A minibinder against a gp53-like tail fiber domain

The surface covered by the binder was a patch of aromatic rings, prolines and exposed loop backbone, accompanied by charged arginine and aspartate side chains. It belonged to the putative tail fiber protein gp53-like C-terminal domain-containing protein from Enterobacterales.

Target sequence, possibly one domain of the protein: MPFARYFCIFINVGLGETIDKASGAMQKSANGSDISDVSAFRNALQLGTAATRDVGADNASKLLDLDSFRSMMSGNGYIYIPCIATTGNPVQLMLQWGTVATQKGVDAGYALPFAFPYAGLFATGNRGTSGYNAAMNVRIASRTHISIQNWSPSGEGTEDCCFIALGY

Starting design, a helical minibinder of 86 residues: NKPEEDMSPKELFAHRLREARAAGDFSPNIVHGIAPIALLAPFASPEQKRQARALDDRLEELMQSENYDPEEAERILAQMEAVLNQ

Backbone model:
């Protein structure tokens, strides 16, 4: 049977190679689950470490997105900045800003527009009104308050102090 | 009394909420010092994270409204605590 022999040889060579390629290919029904070494596959695609990381600010191994930087963009406002503390733990640095109506000639505490969750770290500020220039001594009092000494002569009314405060 | 700097975000949230209740003070600046703590906590699921974020968004809307209702703010904070305890 020379036809049968040639037919078997031809089919075995052609079908054997075709069968091997088909069985070795990614299957649609497996939807990628048939990749034998996922890590090697990612490397062959030249994907960076971002391909395996979740998004978030609650763990140092996660990627940040814009949603991780919560803010209020107003006259009294804030931004949270995701950070890693010296302990290695995630924290959020809070930068806040605003204007406080301060008592002339008095060193007093004023409520922050946004209390810090853990602690205040630093504050600075200046008189926020044109004209007469008065020194303002500004510092953190607590997570809820800022201390401002207004060096204006004592008198009626207030003077605005514009401030920036950092905390967490 | 555990020092506040040693509290986890979940512990600090509960602590700040108890303080606000004891003082009867849910003014906007106090609420801003509580709500963000919930978003620092590790979430067990993406659904838990979405729930906490949606509640925080509601608080921001409430605090920017002309008709701020501190009782509603307390209710939303209680819902955020419930999400953290899932």
């Amino acid at each position: 049977m020379p036809f049968a022999r040639y037919f078997c040889i031809f089919i075995n060579v052609g079908l054997g190679e075709t069968i091997d390629k088909a069985s070795g290919a990614m299957q649609k029904s497996a939807n990628g689950s048939d990749i034998s070494d996922v890590s090697a596959f990612r490397n062959a695609l030249q994907l960076g470490t971002a391909a395996t990381r979740d998004v978030g600010a609650d763990n140092a191994s996660k990627l940040l997105d814009l949603d991780s930087f919560r803010s209020m963009m107003s006259g009294n406002g804030y931004i949270y900045i995701p950070c890693i503390a010296t302990t290695g733990n995630p924290v959020q640095l809070m930068l806040q800003w605003g204007t406080v109506a301060t008592q002339k000639g008095v060193d007093a505490g004023y409520a922050l527009p946004f209390a810090f969750p853990y602690a205040g770290l630093f504050a600075t500020g200046n008189r926020g009104t044109s004209g007469y220039n008065a020194a303002m001594n500004v510092r953190i009092a607590s997570r809820t308050h800022i201390s401002i000494q207004n060096w204006s002569p004592s008198g009626e009314g207030t003077e605005d102090c514009c401030f920036i405060a950092l905390g967490y | 009394n555990k020092p506040e700097e040693d509290m986890s975000p979940k512990e600090l949230f509960a602590h700040r909420l108890r303080e606000a209740r004891a003082a009867g003070d849910f003014s906007p600046n106090i609420v801003h010092g509580i709500a963000p703590i919930a978003l620092l906590a590790p979430f067990a699921s993406p659904e838990q994270k979405r729930q906490a974020r949606a509640l925080d968004d509601r608080l921001e809307e409430l605090m920017q409204s002309e008709n701020y209702d501190p009782e509603e703010a307390e209710r939303i904070l209680a819902q955020m605590e419930a999400v953290l305890n899932q």

Every structure and every effect on binding described here was computed, and none was measured. Each trial applied substitutions to the incumbent, the best binder up to that point.

Trial 1 changed R to T at position 16, in the first helix, and the variant was predicted to bind about as strongly as the incumbent. The arginine had hydrogen-bonded to the backbone of target P117 and rested against target R143, despite their like charges. Threonine simply packed against P117. The pose shifted, bringing binder E4 and M7 onto target Y118 and binder P36 onto target Y78. These contacts, with relief from repulsion, may have offset the lost hydrogen bond. The starting design stayed.

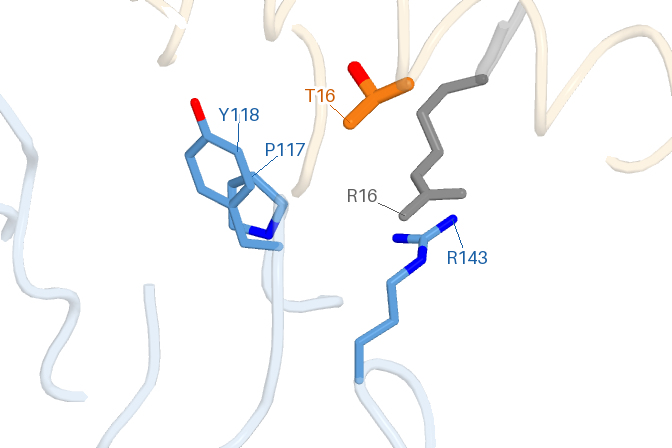
R to T at position 16, with the old side chain in gray, the new one in orange, and target P117, Y118 and R143 in blue. Each close-up shows one of several predicted models, with close polar atoms joined by dashes; the text follows the consensus of the predictions, so the two can differ.

In trial 2, once P to I at position 36 was in the sequence, predicted affinity was far lower. This proline in the second helix had lain against target Y80, and the variant could not be placed reliably on the target. A larger, branched side chain may not have fitted so close to the ring. Proline was retained.

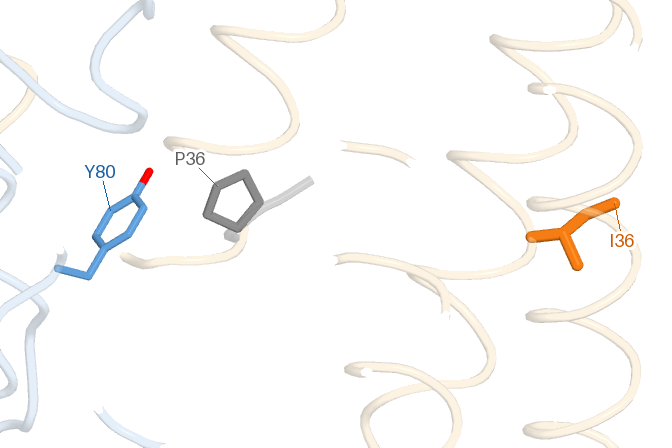
P to I at position 36, laid onto the earlier design's pose beside target Y80.

Trial 3 made D to A at position 56, and the computed consequence was greatly weakened binding. The aspartate, in the third helix, had formed a salt bridge with target R70, which a methyl group cannot do. No dependable pose emerged, suggesting that this charge pair helped to anchor the helix. The substitution was dropped.

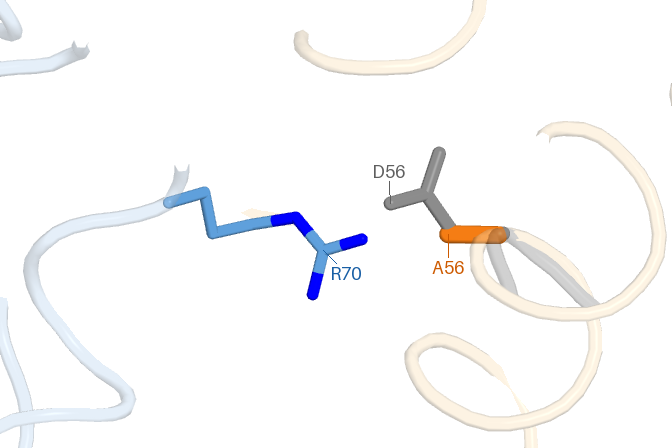
D to A at position 56, overlaid on the earlier design's pose with target R70.

In trial 4, H to Y at position 32 was predicted to make a poorer binder than the incumbent. The histidine had nestled against target Y78 and F114. Tyrosine is also aromatic but reaches farther, and may have crowded those rings, although its placement was too uncertain to show this. Histidine stayed.

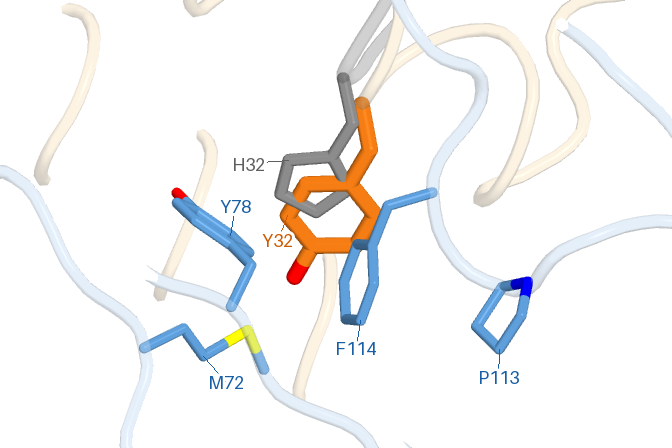
H to Y at position 32, with target M72, Y78, P113 and F114.

When E to F at position 60 was modelled in trial 5, the complex was stabilized. The glutamate, in the third helix, had hydrogen-bonded to target Y78, whereas phenylalanine lay against target M72. Methionine's flexible, sulfur-containing side chain suits an aromatic partner, and covering it probably repaid more than a hydrogen bond that competed with water. This variant became the incumbent.

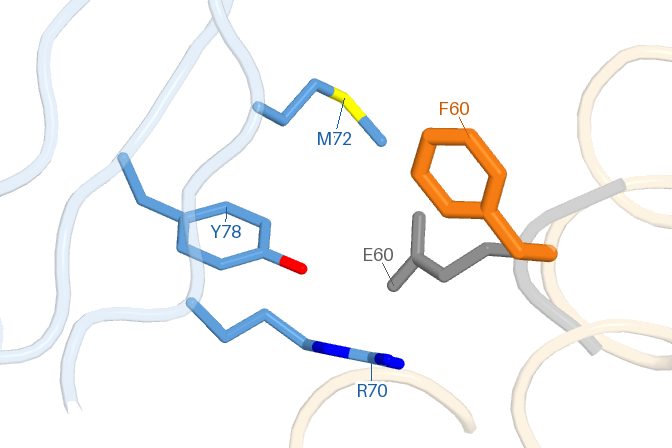
E to F at position 60, with target R70, M72 and Y78.

Trial 6 combined N to I at position 29, L to E at position 39 and D to W at position 57, and the variant was predicted to bind far less strongly. Binder N29 had hydrogen-bonded to the backbone at target L112 and A115 and touched P113. Binder L39 had leaned on target R70, with which binder D57 formed a salt bridge. No credible pose remained. Losing the polar side chains at 29 and 57 was a plausible cause, but no substitution was isolated, and all were discarded.

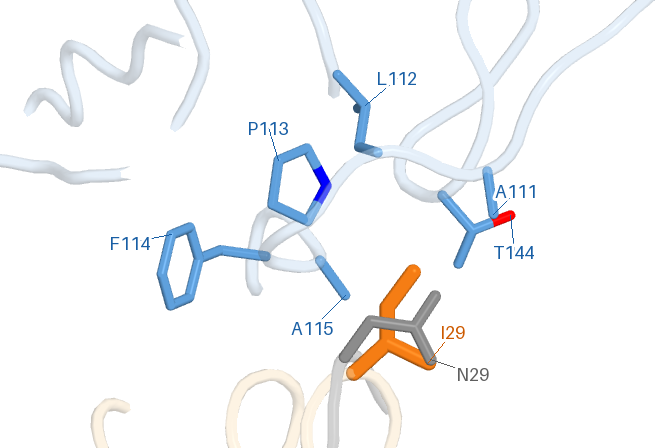
N to I at position 29, with target residues A111 through A115 and T144.

With E to Y at position 19 in the sequence for trial 7, expected affinity was lower. The glutamate had made a salt bridge from the first helix to target R143, and the variant's position on the target was uncertain. A neutral tyrosine presumably could not balance the positive charge where target R143 met binder R16. Glutamate was kept.

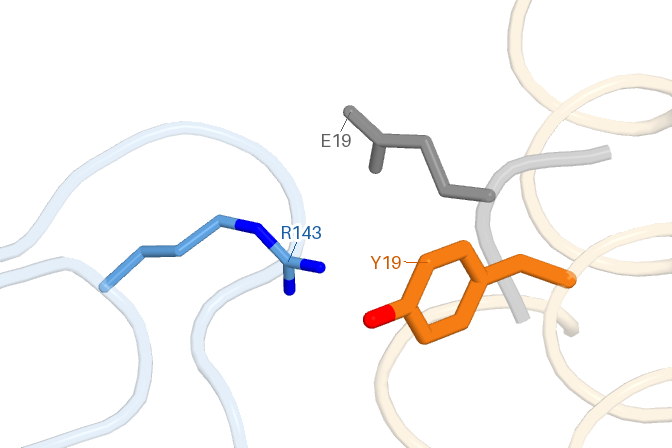
E to Y at position 19, with target R143.

Trial 8 made R to Y at position 16, with sharply weakened binding as the predicted result. The arginine's contacts with target P117 and R143 gave way to no well-defined arrangement. Since threonine had been tolerated, the bulk and rigidity of the ring seemed a likelier cause than the loss of arginine itself. The incumbent stood.

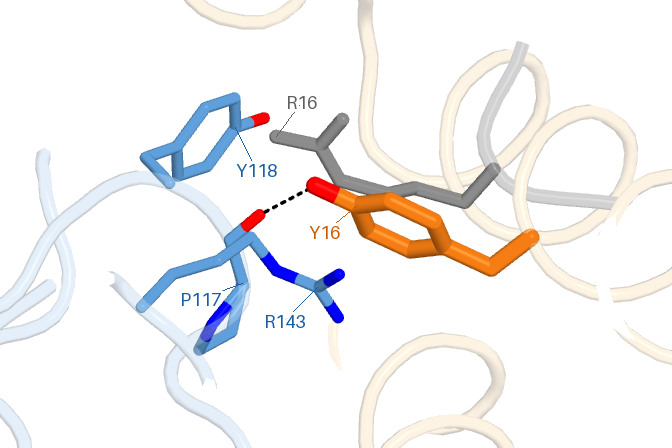
R to Y at position 16, with target P117, Y118 and R143.

In trial 9, L to Q at position 40 was predicted to leave binding essentially unchanged. Leucine and glutamine both packed from the second helix against target Q92, so this contact apparently accepted a medium-sized side chain whether nonpolar or polar. The substitution was not adopted in this trial.

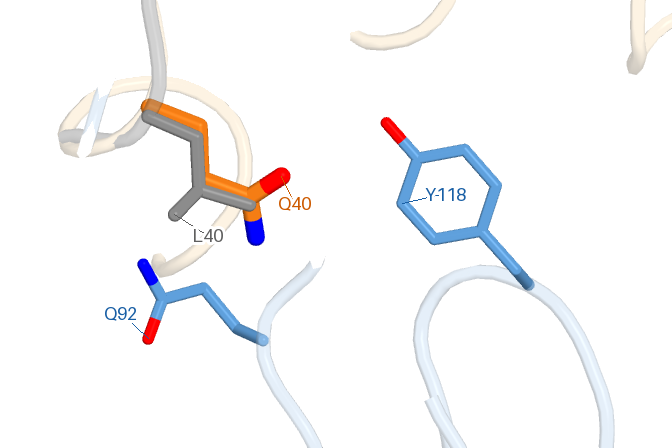
L to Q at position 40, with target Q92 and Y118.

Trial 10 modelled P to A at position 36, L to R at position 39 and L to Q at position 40, and the computed complex was stabilized. Where proline had met target Y80, alanine met target P117. The arginine kept leucine's contact with target R70 and also reached Y80, while the glutamine stayed against target Q92. Nearby, binder H32 gained packing with target Y78 and a hydrogen bond to Y80, binder N29 reached target F114, and binder R53 no longer sat near the like charge of target R70.

The second helix seemed to have settled more snugly on the aromatic patch. Glutamine alone had been neutral, which pointed toward position 36, position 39 or the combination, without separating them. All three substitutions entered the incumbent.

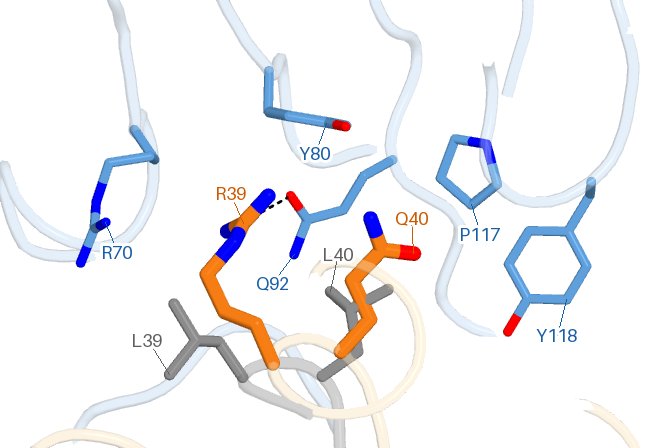
L to Q at position 40 and L to R at position 39, with target R70, Y80, Q92, P117 and Y118.

Trial 11 assessed R to W at position 16, and the variant was predicted to bind far less strongly than the incumbent. Tryptophan preserved both the hydrogen bond to the backbone of target P117 and the contact with target R143. However, binder E19 lost its salt bridge to R143, and binder R53 again approached target R70. The large ring may have disturbed the surrounding charge pairing even while reproducing the local contacts. It was not kept.

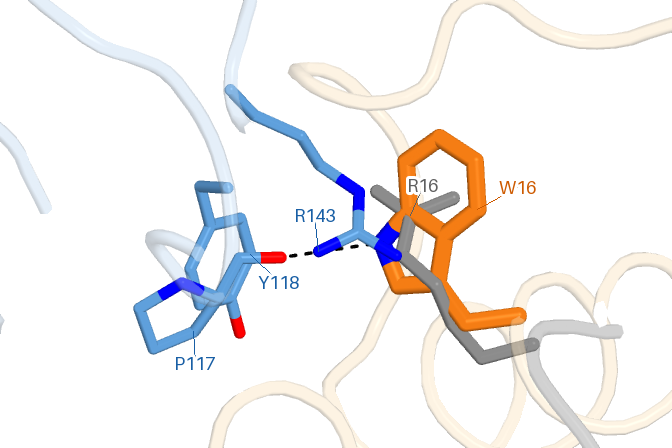
R to W at position 16, with target P117, Y118 and R143.

Once trial 12 had introduced L to V at position 12, Q to E at position 40 and F to L at position 43, predicted affinity was much lower. Binder L12 had rested on target Y118 and binder Q40 on target Q92, while the binder's loop residue F43 only grazed target D58. The variant had no trustworthy pose. A shorter reach at 12 or a new charge at 40 could have contributed, but the effects were inseparable, and the set was rejected.

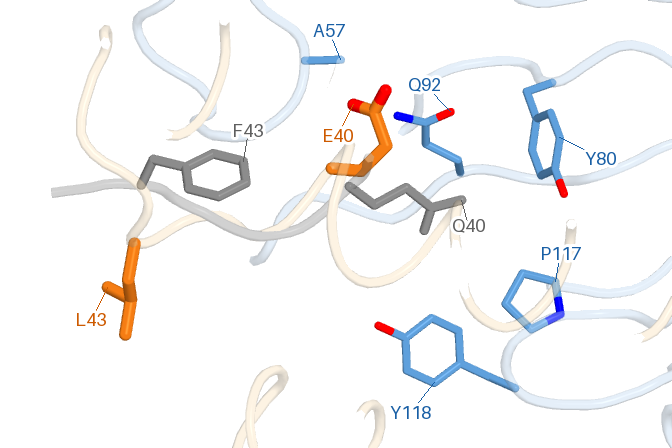
Q to E at position 40 and F to L at position 43, laid onto the earlier design's pose with target A57, Y80, Q92, P117 and Y118.

Trial 13 joined A to V at position 36, I to K at position 37 and K to L at position 49, and the modelled consequence was severely weakened binding. Binder A36 had sat against target P117, and binder I37 had brushed target P117 and Y118. Binder K49 had hydrogen-bonded to the backbone of target V55, near the like charge of target K62. New contacts could not be assigned reliably. Branching at 36 recalled trial 2, though a charge beside nonpolar rings or the lost hydrogen bond might equally have mattered. None was carried forward.

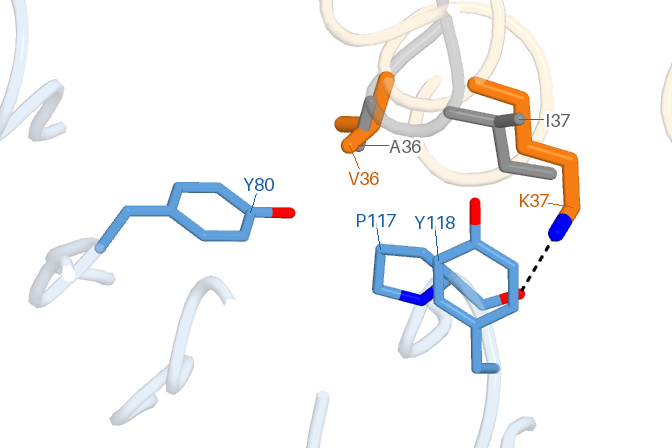
A to V at position 36 and I to K at position 37, with target Y80, P117 and Y118.

In trial 14, R to Q at position 39, Q to F at position 40 and P to G at position 42 were together predicted to give a poorer binder. Glutamine at 39 touched target R70 but no longer Y80, phenylalanine met target Y80 as well as Q92, and position 42 still only skimmed target D58. Binder A36 moved from target P117 to Y80, and binder H32 lost its packing with target Y80 and M94. The rearrangement around Y80 apparently cost more than it supplied, and the incumbent remained.

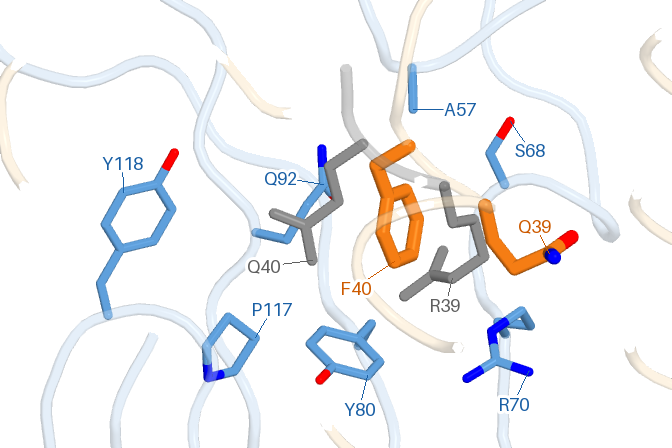
Q to F at position 40 and R to Q at position 39, with target residues including R70, Y80, Q92 and P117.

When trial 15 modelled P to V at position 9, R to Y at position 16 and H to T at position 32, the complex was greatly destabilized. Binder P9 had made only glancing contact with target Y118, but binder R16 had engaged target P117 and R143, and binder H32 had fitted among target Y78, Y80, M94 and F114. No convincing pose was found. Tyrosine at 16 had already been very damaging alone, so little could be learned about the other substitutions. All were set aside.

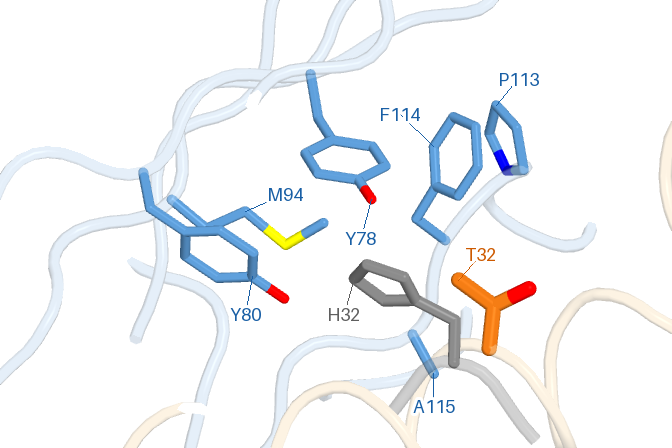
H to T at position 32, with target Y78, Y80, M94, P113, F114 and A115.

Trial 16 assessed L to F at position 12, Q to D at position 40 and R to E at position 53, and the variant was expected to bind far less strongly. The old side chains had met target Y118, Q92 and D67, respectively, and the new ones could not be located with confidence. Reversing the charge at 53 would turn a salt bridge with D67 into repulsion, a reasonable explanation that was not tested alone. The incumbent was unchanged.

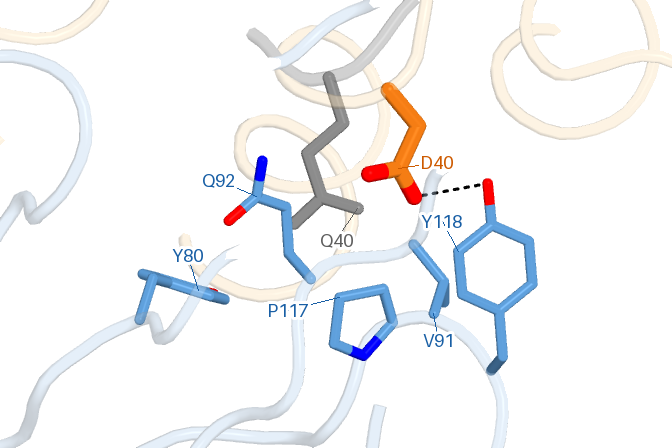
Q to D at position 40, with target Y80, V91, Q92, P117 and Y118.

In trial 17, once L to I at position 12 was in place, predicted affinity was higher. Both isomers packed against target Y118, so the contacts did not explain the gain, though isoleucine's shape may have matched the ring more closely. This variant became the incumbent.

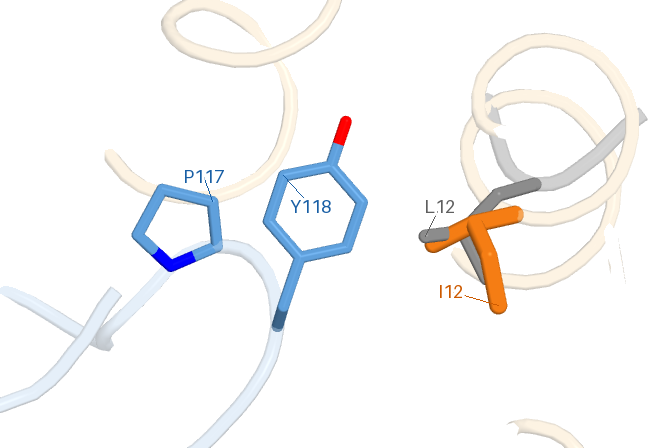
L to I at position 12, with target P117 and Y118.

Trial 18 made R to D at position 16, and the predicted consequence was weakened binding. Aspartate formed a salt bridge with target R143 but gave up the packing there and the hydrogen bond to target P117. Binder E4 also paired with R143, and binder F60 and M63 reached target S71 and F114, respectively, while binder R39 lost its packing with target R70. The new attractions apparently did not repay these losses, although the contacts did not clearly explain why threonine had been tolerated and aspartate was not. Arginine stayed.

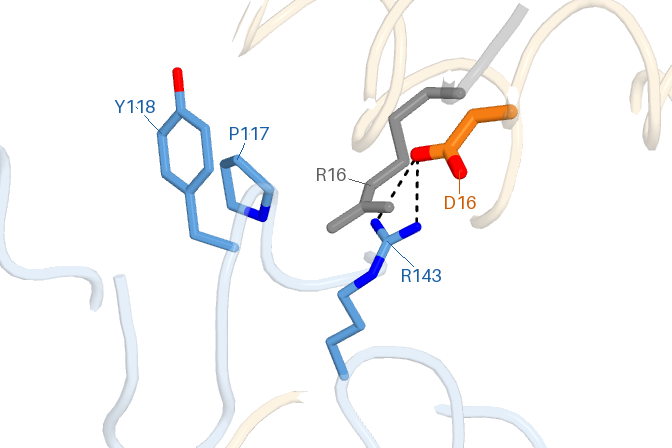
R to D at position 16, with target P117, Y118 and R143.

The best design overall came from trial 17. It carried L to I at position 12, P to A at position 36, L to R at position 39, L to Q at position 40 and E to F at position 60. Its interface was modelled with confidence, and it was predicted to bind far better than the start.

Final sequence: NKPEEDMSPKEIFAHRLREARAAGDFSPNIVHGIAAIARQAPFASPEQKRQARALDDRLFELMQSENYDPEEAERILAQMEAVLNQ

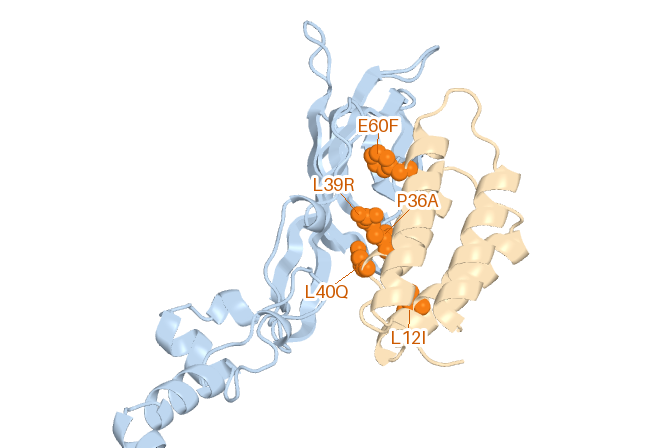
The whole final complex, with the target in pale blue, the binder in pale orange and the side chains that differ from the start as orange spheres.

Against this target, the predictions favored a helix fitted closely to the aromatic patch. In the best design, binder H32 lay among target Y78, Y80, M94 and F114, binder N29 bonded to the target's loop backbone, and a small A36 and nonpolar I37 on the binder covered target P117. Binder R39 paired with target D67, and binder position 40 accepted either leucine or glutamine against target Q92. The support for A36 and R39 was joint, and positions 29 and 37 were varied only in combinations. Single substitutions gave clearer support for nonpolar packing on the other helices, with isoleucine at 12 against target Y118 and phenylalanine at 60 against target M72.

The predictions also favored keeping the surrounding charge pairs: binder E19 with target R143, binder D56 with target R70 and, on less direct evidence, binder D57 with target R70 and binder R53 with target D67. Position 16 suited arginine and tolerated threonine, but large aromatics and aspartate were disfavored there. So were tyrosine at 32 and isoleucine at 36, while valine at 36 and acidic residues at 40 remained suspect, having appeared only in combinations predicted to bind far less well.